# Fitting an antibody to a conserved domain protein from Aquificota

The surface that the starting antibody covers on this conserved domain protein from Aquificota has two parts: loops of small residues, including a proline, and an acidic stretch in and around a helix. The binder is an Fv with a heavy chain (HC) and a light chain (LC). All structures and binding outcomes here are predicted by computation, and none has been measured.

Target sequence: MKVKVSVDQDLCTACALCYDELPEVYEDRGDGIAKVKDDVGGDGAVIEGEIAERAAEISEECPSGALVTEIIEE

Starting design: VH: QVQLVQSGAEVVKPGASVKVSCKASGYTFTNYYFHWVRQAPGQGLEWIGSIVYDTGYTNYAQKFQGRATLTVDTSISTAYMELSRLRSDDTAVYYCTRAEARDFGYMEVWGKGTTVTVSS VL: DIVMTQTPLSLSVTPGQPASISCKSSQSLLRRSGKQVLSWYLQKPGQSPQSLIYKASDRYSGVPDRFSGSGSGTDFTLKISRVEAEDVGVYYCGQGRKMPFTFGSGTKVEIK

Predicted starting complex, target first:
Amino acid sequence: MKVKVSVDQDLCTACALCYDELPEVYEDRGDGIAKVKDDVGGDGAVIEGEIAERAAEISEECPSGALVTEIIEE
Amino acid sequence: QVQLVQSGAEVVKPGASVKVSCKASGYTFTNYYFHWVRQAPGQGLEWIGSIVYDTGYTNYAQKFQGRATLTVDTSISTAYMELSRLRSDDTAVYYCTRAEARDFGYMEVWGKGTTVTVSS
Amino acid sequence: DIVMTQTPLSLSVTPGQPASISCKSSQSLLRRSGKQVLSWYLQKPGQSPQSLIYKASDRYSGVPDRFSGSGSGTDFTLKISRVEAEDVGVYYCGQGRKMPFTFGSGTKVEIK
Repeated sequence: MKVKVSVDQDLCTACALCYDELPEVYEDRGDGIAKVKDDVGGDGAVIEGEIAERAAEISEECPSGALVTEIIEE
Repeated sequence: QVQLVQSGAEVVKPGASVKVSCKASGYTFTNYYFHWVRQAPGQGLEWIGSIVYDTGYTNYAQKFQGRATLTVDTSISTAYMELSRLRSDDTAVYYCTRAEARDFGYMEVWGKGTTVTVSS
Repeated sequence: DIVMTQTPLSLSVTPGQPASISCKSSQSLLRRSGKQVLSWYLQKPGQSPQSLIYKASDRYSGVPDRFSGSGSGTDFTLKISRVEAEDVGVYYCGQGRKMPFTFGSGTKVEIK
């Protein structure tokens, strides 16, 4: 599975769910607002495998709708 | 300390709608989540959904999707829950709760509840 | 949905004696960060719920230290070291790990 990941930081409420659950992909940008980690490729990065499946699941659980995922390849 | 003041009791007929208000008072900072939870007579607690105070983004329990509508009016610090197509088993006390955005999974402050009675 | 199971359903306690309430979840409430998304609430007769414990063990401000929470993963306990008359009511555990948020069925605590 390949997923393109990004964060709409204007929507993020700093609830920390994403980087609590998936610190391999998401991190605190410094004020609690989430970002896609730079070493993963930053905003719009394409990730794959089991970690991509987890990112898609976590984006559906985001209570603010800030986590954006696009399934590119199943 | 934050207090949540809810609207008064409602008696409504089956098939109607009800809109319950929840006004926040006290010191205000940043993003909050309002949650709505109900308790039928003699029963436990049931989560209805949440709303982001600043943006109005909503989450609903599947059971209430399509029947519950959560809104906010930030100009008067008030959250609303509207429930449509009411049935007798919607008779309950409806609570609003609030938590800071960093504490989404926890319900810190509770309103006193609004009794909604659905009676034919 | 995460199912929350409380035991016992009711307790009758002599004043000054300890009480213990168990809460079990059908799935782990532990996030990878180490947070345990488990709360305890007390509903006194005729009142709305009030929050006692969050993160399984952290007391909210103003909650007496006779209340303590413990447990991890799927097994959680609320203890009252010395039950007082003002502690009567129904105790609920609740999880915020996954939406929809769910609660235990409650444990009624009475004075005997």

Binder residues carry HC or LC, and residues without a prefix belong to the target. Numbering is sequential along each chain and follows no antibody scheme.

At the start, HC Y33, HC Y57 and HC F104 surround P63, while HC Y33 also hydrogen bonds to T13. Arginines and a lysine on the light chain pair with D20, E21 and E24. Each candidate is made from the best design so far.

## Candidate 1

What does LC R31Y + LC R97K do to predicted binding?

Result: It is essentially unchanged, and the starting design stays. In CDR-L1, tyrosine gives up arginine's salt bridge with D20 but lies against L17, D20 and E21. In CDR-L3, lysine preserves the salt bridge with E21. Added packing may offset the lost charge pair.

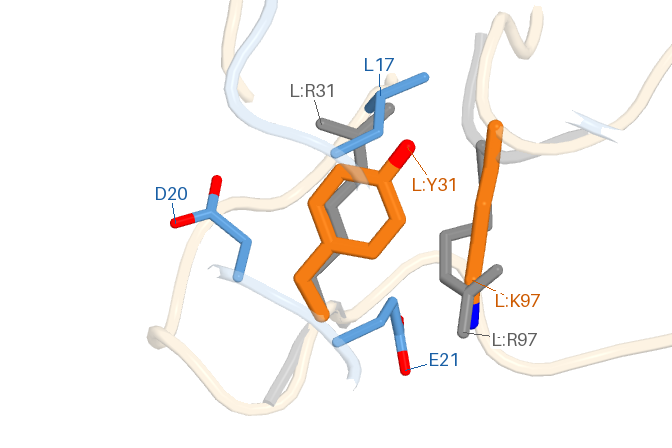
LC R31Y + LC R97K beside L17, D20 and E21, with old side chains gray, new ones orange and target residues blue. Only one of the repeated predictions is pictured each time, with dashes for its possible hydrogen bonds; the text counts only contacts that most of the models share.

## Candidate 2

How does HC N59F + LC S33Y fare?

Result: It ranks far lower and is dropped. HC N59 in CDR-H2 normally hydrogen bonds to the P63 backbone, and LC S33 in CDR-L1 to D20. Large rings may not fit these polar sites, but the candidate cannot be placed reliably, so its contacts are unknown.

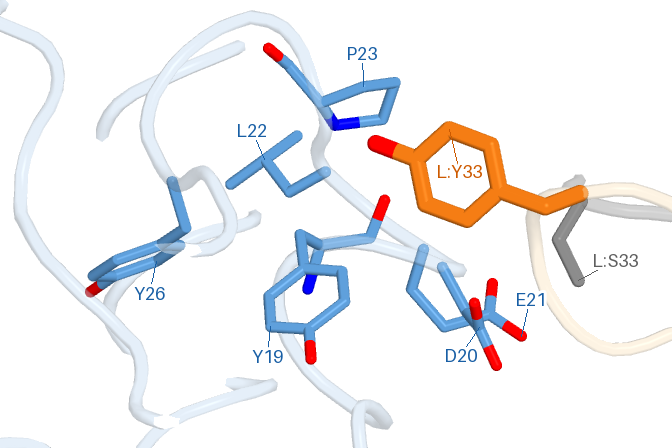
LC S33Y, laid onto the earlier design's pose, near D20, E21 and P23.

## Candidate 3

What follows from HC Y33M + HC Y57K?

Result: Predicted binding is greatly reduced, and neither mutation is kept. Two rings that touch P63 disappear, one from CDR-H1 and one from CDR-H2, along with the group that hydrogen bonds to T13. Flexible chains may be poor substitutes, although there is no dependable model of the new complex.

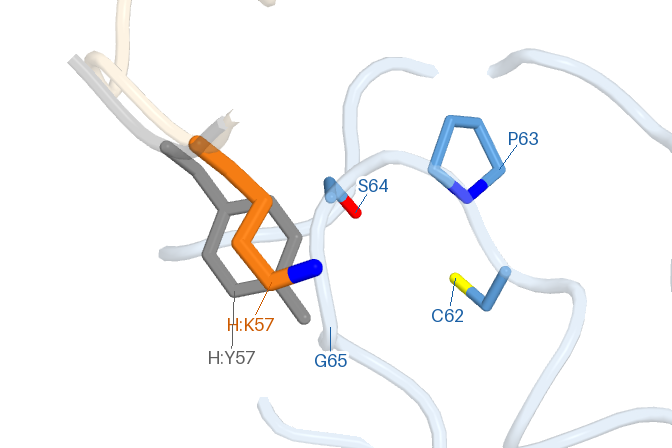
HC Y57K beside C62, P63, S64 and G65.

## Candidate 4

Where does LC R31W + LC M99R rank?

Result: It ranks higher and becomes the best design so far. Tryptophan trades the D20 salt bridge for packing against A16, L17 and D20. In CDR-L3, methionine only grazes E61, whereas arginine rests against it and hydrogen bonds to the backbones of E60 and E61. The broad ring, the new hydrogen bonds or both may outweigh the loss of several light-chain contacts with D20.

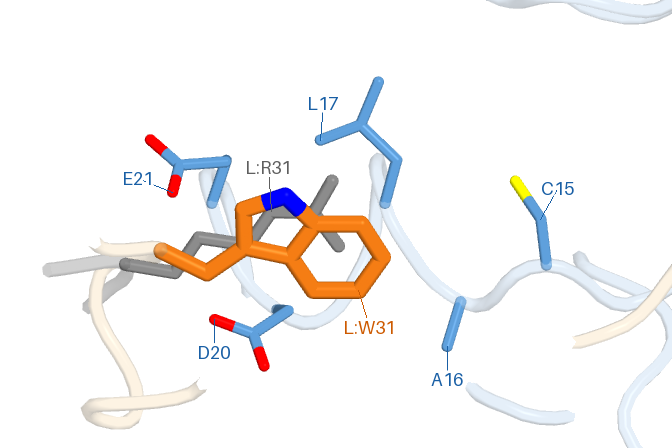
LC R31W with A16, L17, D20 and E21.

## Candidate 5

How does the calculation treat HC T58P + LC R32F?

Result: The pair is strongly disfavored and is discarded. LC R32 in CDR-L1 forms a salt bridge with E24, hydrogen bonds with D20 and E21, and touches P23. Phenylalanine here retains only packing against E21. HC position 58 has no stable target contact either way, but proline could distort CDR-H2, so either mutation may be responsible.

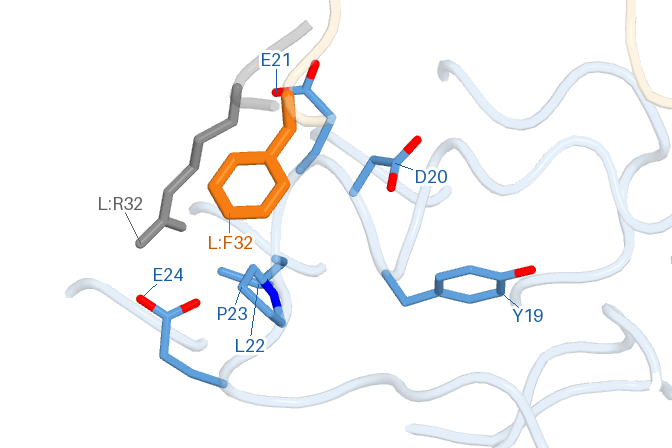
LC R32F near D20, E21, P23 and E24.

## Candidate 6

What is the effect of HC G105Y?

Result: Predicted affinity is lower, so glycine stays. This CDR-H3 glycine has no lasting contact with the target, and tyrosine only brushes C15, L17 and P63. Meanwhile HC F104 loses C15, and LC R32 loses its backbone hydrogen bond to D20. In this pose, the ring seems to disturb more than it adds.

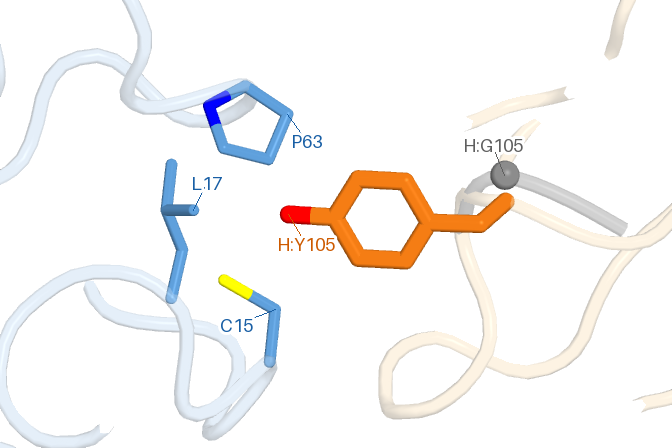
HC G105Y with C15, L17 and P63.

## Candidate 7

Does HC A101M + LC R32L change the ranking?

Result: The candidate ranks far lower and is set aside. Methionine in CDR-H3 touches T13, just as alanine does. Leucine lies against D20 and E21 and keeps a backbone hydrogen bond to E21, but the E24 salt bridge and P23 contact disappear. LC R97 also loses a salt bridge with E61. These uncompensated losses are a plausible cause, though methionine's bulk may contribute.

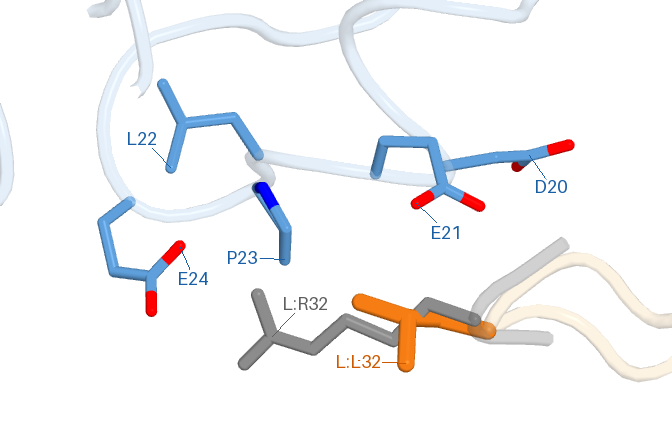
LC R32L beside D20, E21, P23 and E24.

## Candidate 8

What happens with HC Y57F + LC R97Y?

Result: Predicted binding is reduced, and the pair is not kept. Phenylalanine covers P63, S64 and G65 as tyrosine does. At LC position 97, salt bridges with E21 and E61 give way to glancing contacts, which makes the lost positive charge the likelier cause.

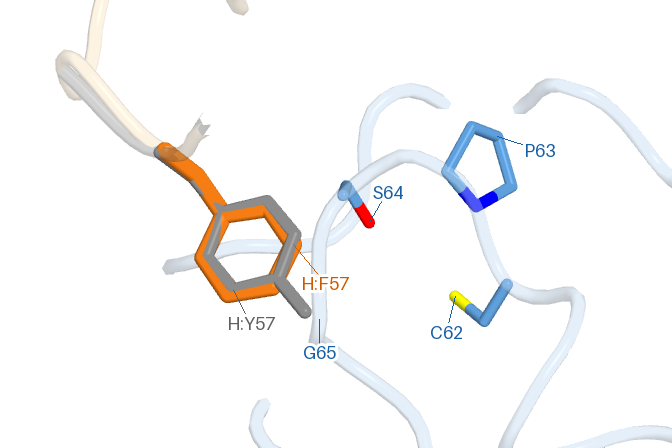
HC Y57F with P63, S64 and G65.

## Candidate 9

How does HC V52A compare with the best design so far?

Result: It ranks about the same, and valine is retained. Alanine in CDR-H2 no longer reaches S64, while packing elsewhere is both gained and lost. Valine's contact appears to be minor or easily offset.

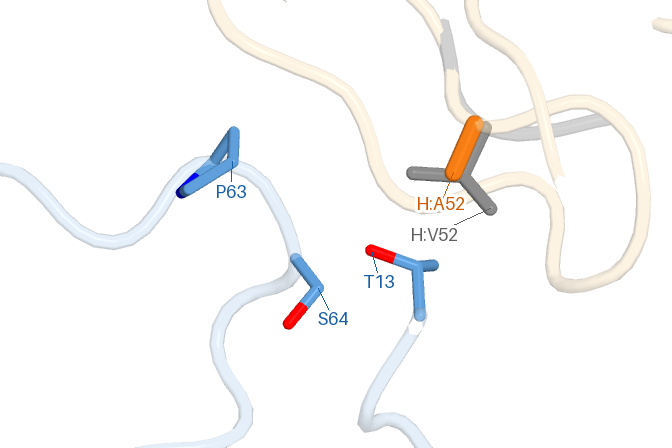
HC V52A near T13, P63 and S64.

## Candidate 10

What does HC G105Y + LC R32F produce?

Result: Predicted binding is improved, and both mutations are carried forward. The binder shifts on the target. Where glycine offers no contact, HC Y105 now packs against L17 and hydrogen bonds to the E61 backbone. LC F32 gives up arginine's E24 salt bridge and lies against E21, R54 and I58, while LC W31 adds E21 and E57.

The tyrosine alone is disfavored in candidate 6, so its value depends on the phenylalanine. Together the rings appear to support a pose in which each finds a nonpolar partner, L17 for one and I58 for the other.

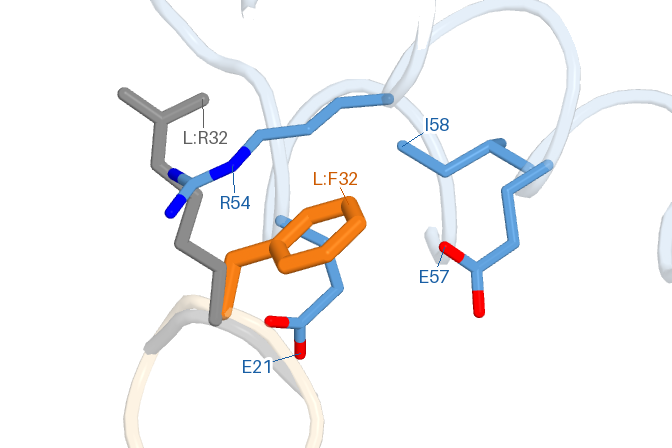
LC R32F with E21, R54, E57 and I58, the earlier binder laid onto the candidate's pose.

## Candidate 11

How does predicted affinity respond to HC Y33F + LC F32Y?

Result: It is lower, and the pair is dropped. Both rings keep their packing. HC F33 loses the hydrogen bond to T13, while LC Y32 gains one to E57. The T13 bond may be worth more, or the new hydroxyl may be costly to remove from water.

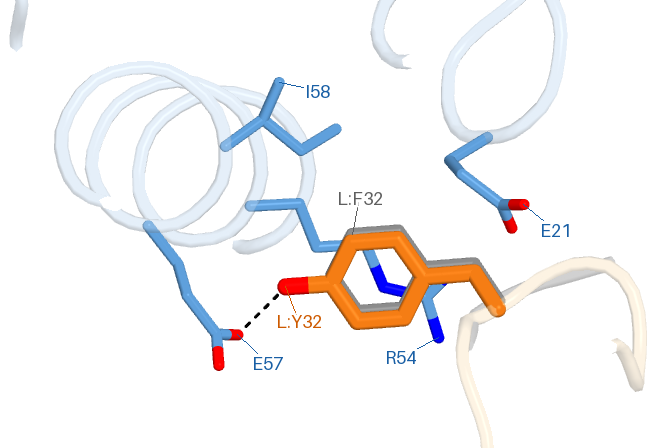
LC F32Y beside E21, R54, E57 and I58.

## Candidate 12

What comes of HC Y57M + LC K98Q?

Result: The calculation strongly disfavors it, so neither mutation stays. Methionine touches only S64, where tyrosine spans P63, S64 and G65. LC position 98 in CDR-L3 hardly reaches E61 with either side chain. The contacts point to the missing ring, though removing a positive charge near an acidic surface could also matter.

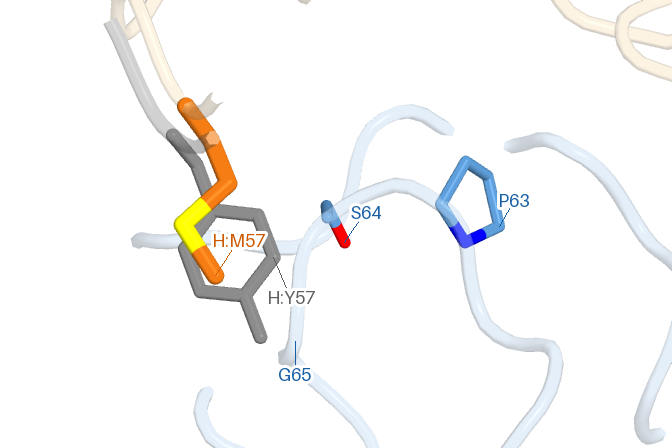
HC Y57M near P63, S64 and G65.

## Candidate 13

Where does LC F32Y + LC R99A place?

Result: It ranks lower and is not adopted. Tyrosine again adds a hydrogen bond to E57. Alanine keeps its backbone bond to E61 but loses arginine's salt bridge and packing there, along with the bonds to the E60 and C62 backbones. That loss is a likely cause, although LC F32Y is not tested alone and may carry its own cost.

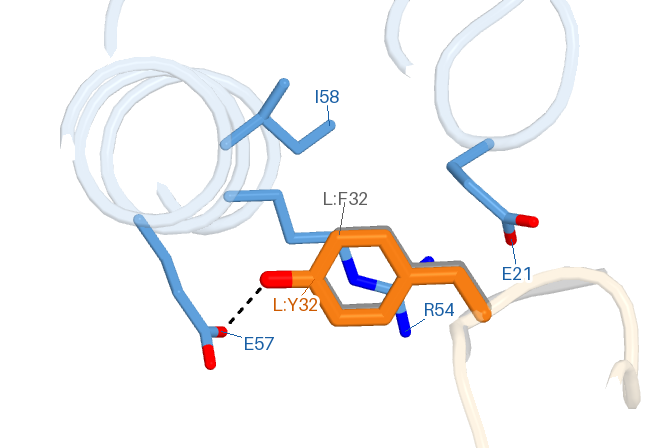
LC F32Y with E21, R54, E57 and I58.

## Candidate 14

What is predicted for HC T55D + HC Y105E?

Result: Predicted affinity is much lower, and the pair is discarded. Aspartate in CDR-H2 only skims L11, replacing a threonine with no stable contact. Glutamate loses tyrosine's bond to the E61 backbone and most of its contact with L17, and LC R99 loses its E61 salt bridge and C62 bond. Two added negative charges probably also suit this acidic target poorly.

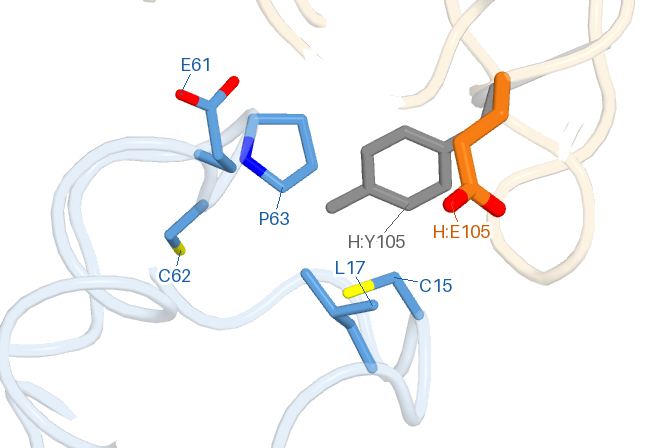
HC Y105E near C15, L17, E61 and P63.

## Candidate 15

How does HC F104Y fare?

Result: It is favored by the calculation and becomes the best design so far. Either ring at this CDR-H3 position rests on P63, and the added hydroxyl shows no bond to the target. LC K98 gains packing against E61, while LC R99 exchanges its E61 salt bridge for a bond to that residue's backbone. The contacts do not clearly explain the gain.

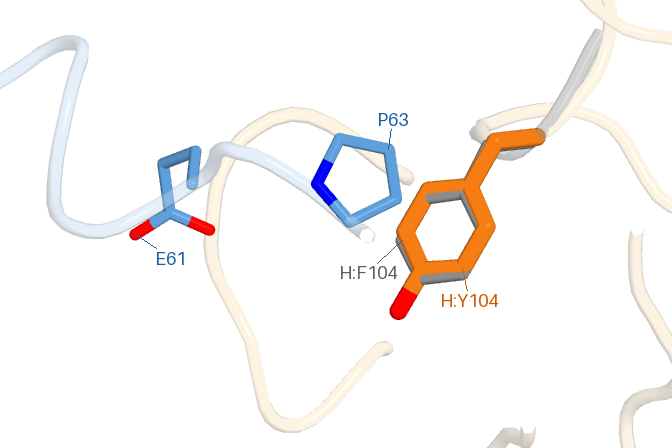
HC F104Y beside E61 and P63.

## Candidate 16

What does HC Y57D + HC R102N do?

Result: Predicted binding is sharply reduced, and both mutations are dropped. Aspartate keeps S64 but loses P63 and G65. In CDR-H3, arginine's packing against A16 gives way to faint contacts with A14, C15 and A16. Lost packing and a more negative binder may both contribute.

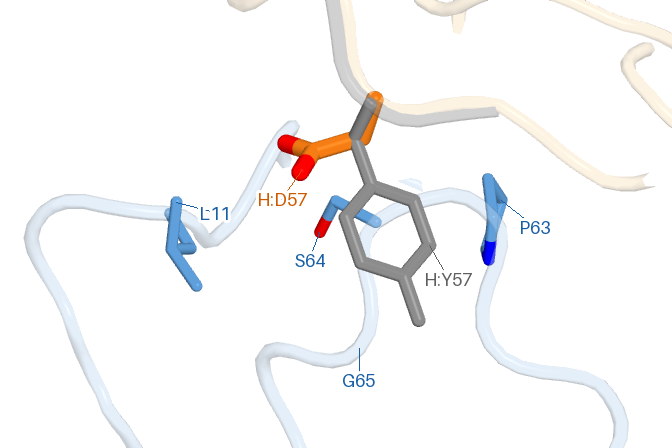
HC Y57D with L11, P63, S64 and G65.

## Candidate 17

How is HC N59D + LC R97S ranked?

Result: It falls far below the best design so far, which stands. Aspartate loses the hydrogen bond to the P63 backbone, presumably because it lacks asparagine's amide donor. Serine loses the salt bridge that LC R97 now makes with E57, and LC W31 loses contact with E57, I58 and E61. The cost cannot be divided between the two mutations.

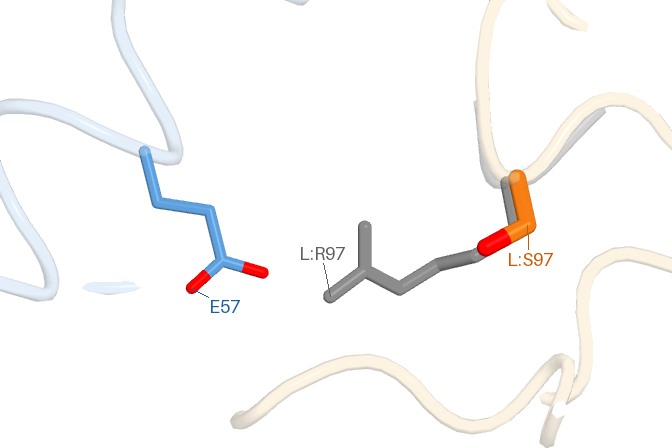
LC R97S near E57.

## Candidate 18

What is the outcome of HC Y105I?

Result: Predicted affinity is lower, and tyrosine stays. Isoleucine makes no lasting target contact, losing both the packing against L17 and E61 and the bond to the E61 backbone. Being hydrophobic seems insufficient here without tyrosine's reach or hydroxyl.

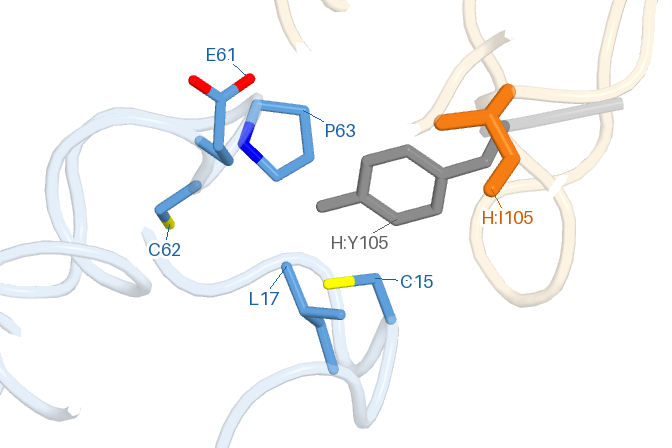
HC Y105I beside L17, E61, C62 and P63.

## What this target wants from a binder

The best design overall is candidate 15, which ranks far higher than the start and carries HC F104Y + HC G105Y + LC R31W + LC R32F + LC M99R.

Final design: VH: QVQLVQSGAEVVKPGASVKVSCKASGYTFTNYYFHWVRQAPGQGLEWIGSIVYDTGYTNYAQKFQGRATLTVDTSISTAYMELSRLRSDDTAVYYCTRAEARDYYYMEVWGKGTTVTVSS VL: DIVMTQTPLSLSVTPGQPASISCKSSQSLLWFSGKQVLSWYLQKPGQSPQSLIYKASDRYSGVPDRFSGSGSGTDFTLKISRVEAEDVGVYYCGQGRKRPFTFGSGTKVEIK

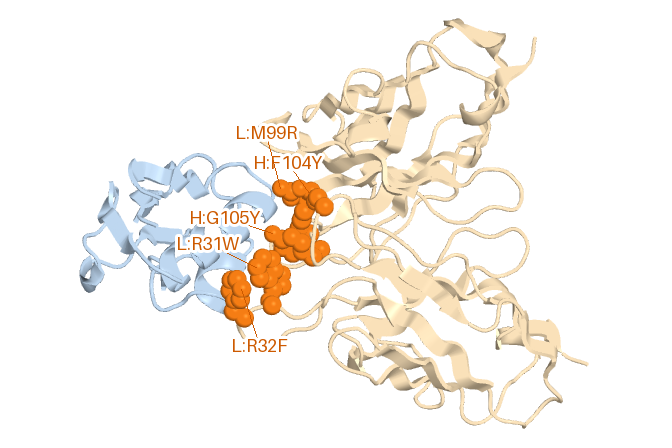
The whole final complex, with the target pale blue, the binder pale orange and side chains that differ from the start as orange spheres.

On the target's loops, the predictions favor aromatic rings around P63: HC Y33, which also hydrogen bonds to T13, HC Y57, which extends over S64 and G65, and HC Y104. The amide of HC N59 adds a bond to the P63 backbone, while HC V52 tolerates shortening to alanine.

On the helices, they favor large rings over L17 and I58, supplied by LC W31 and by HC Y105 and LC F32 as a pair. Positive and hydrogen-bonding side chains complete the interface: LC S33 and LC K35 at E21, LC R97 at E57, and LC R99 along the backbone from E60 to C62.

The predictions disfavor candidates that remove the rings at HC positions 33, 57 or 105, replace HC N59, take the positive charge from LC positions 97 or 99, or add acidic side chains at the interface. Most of that evidence comes from paired mutations, so it supports the overall pattern more firmly than any single substitution.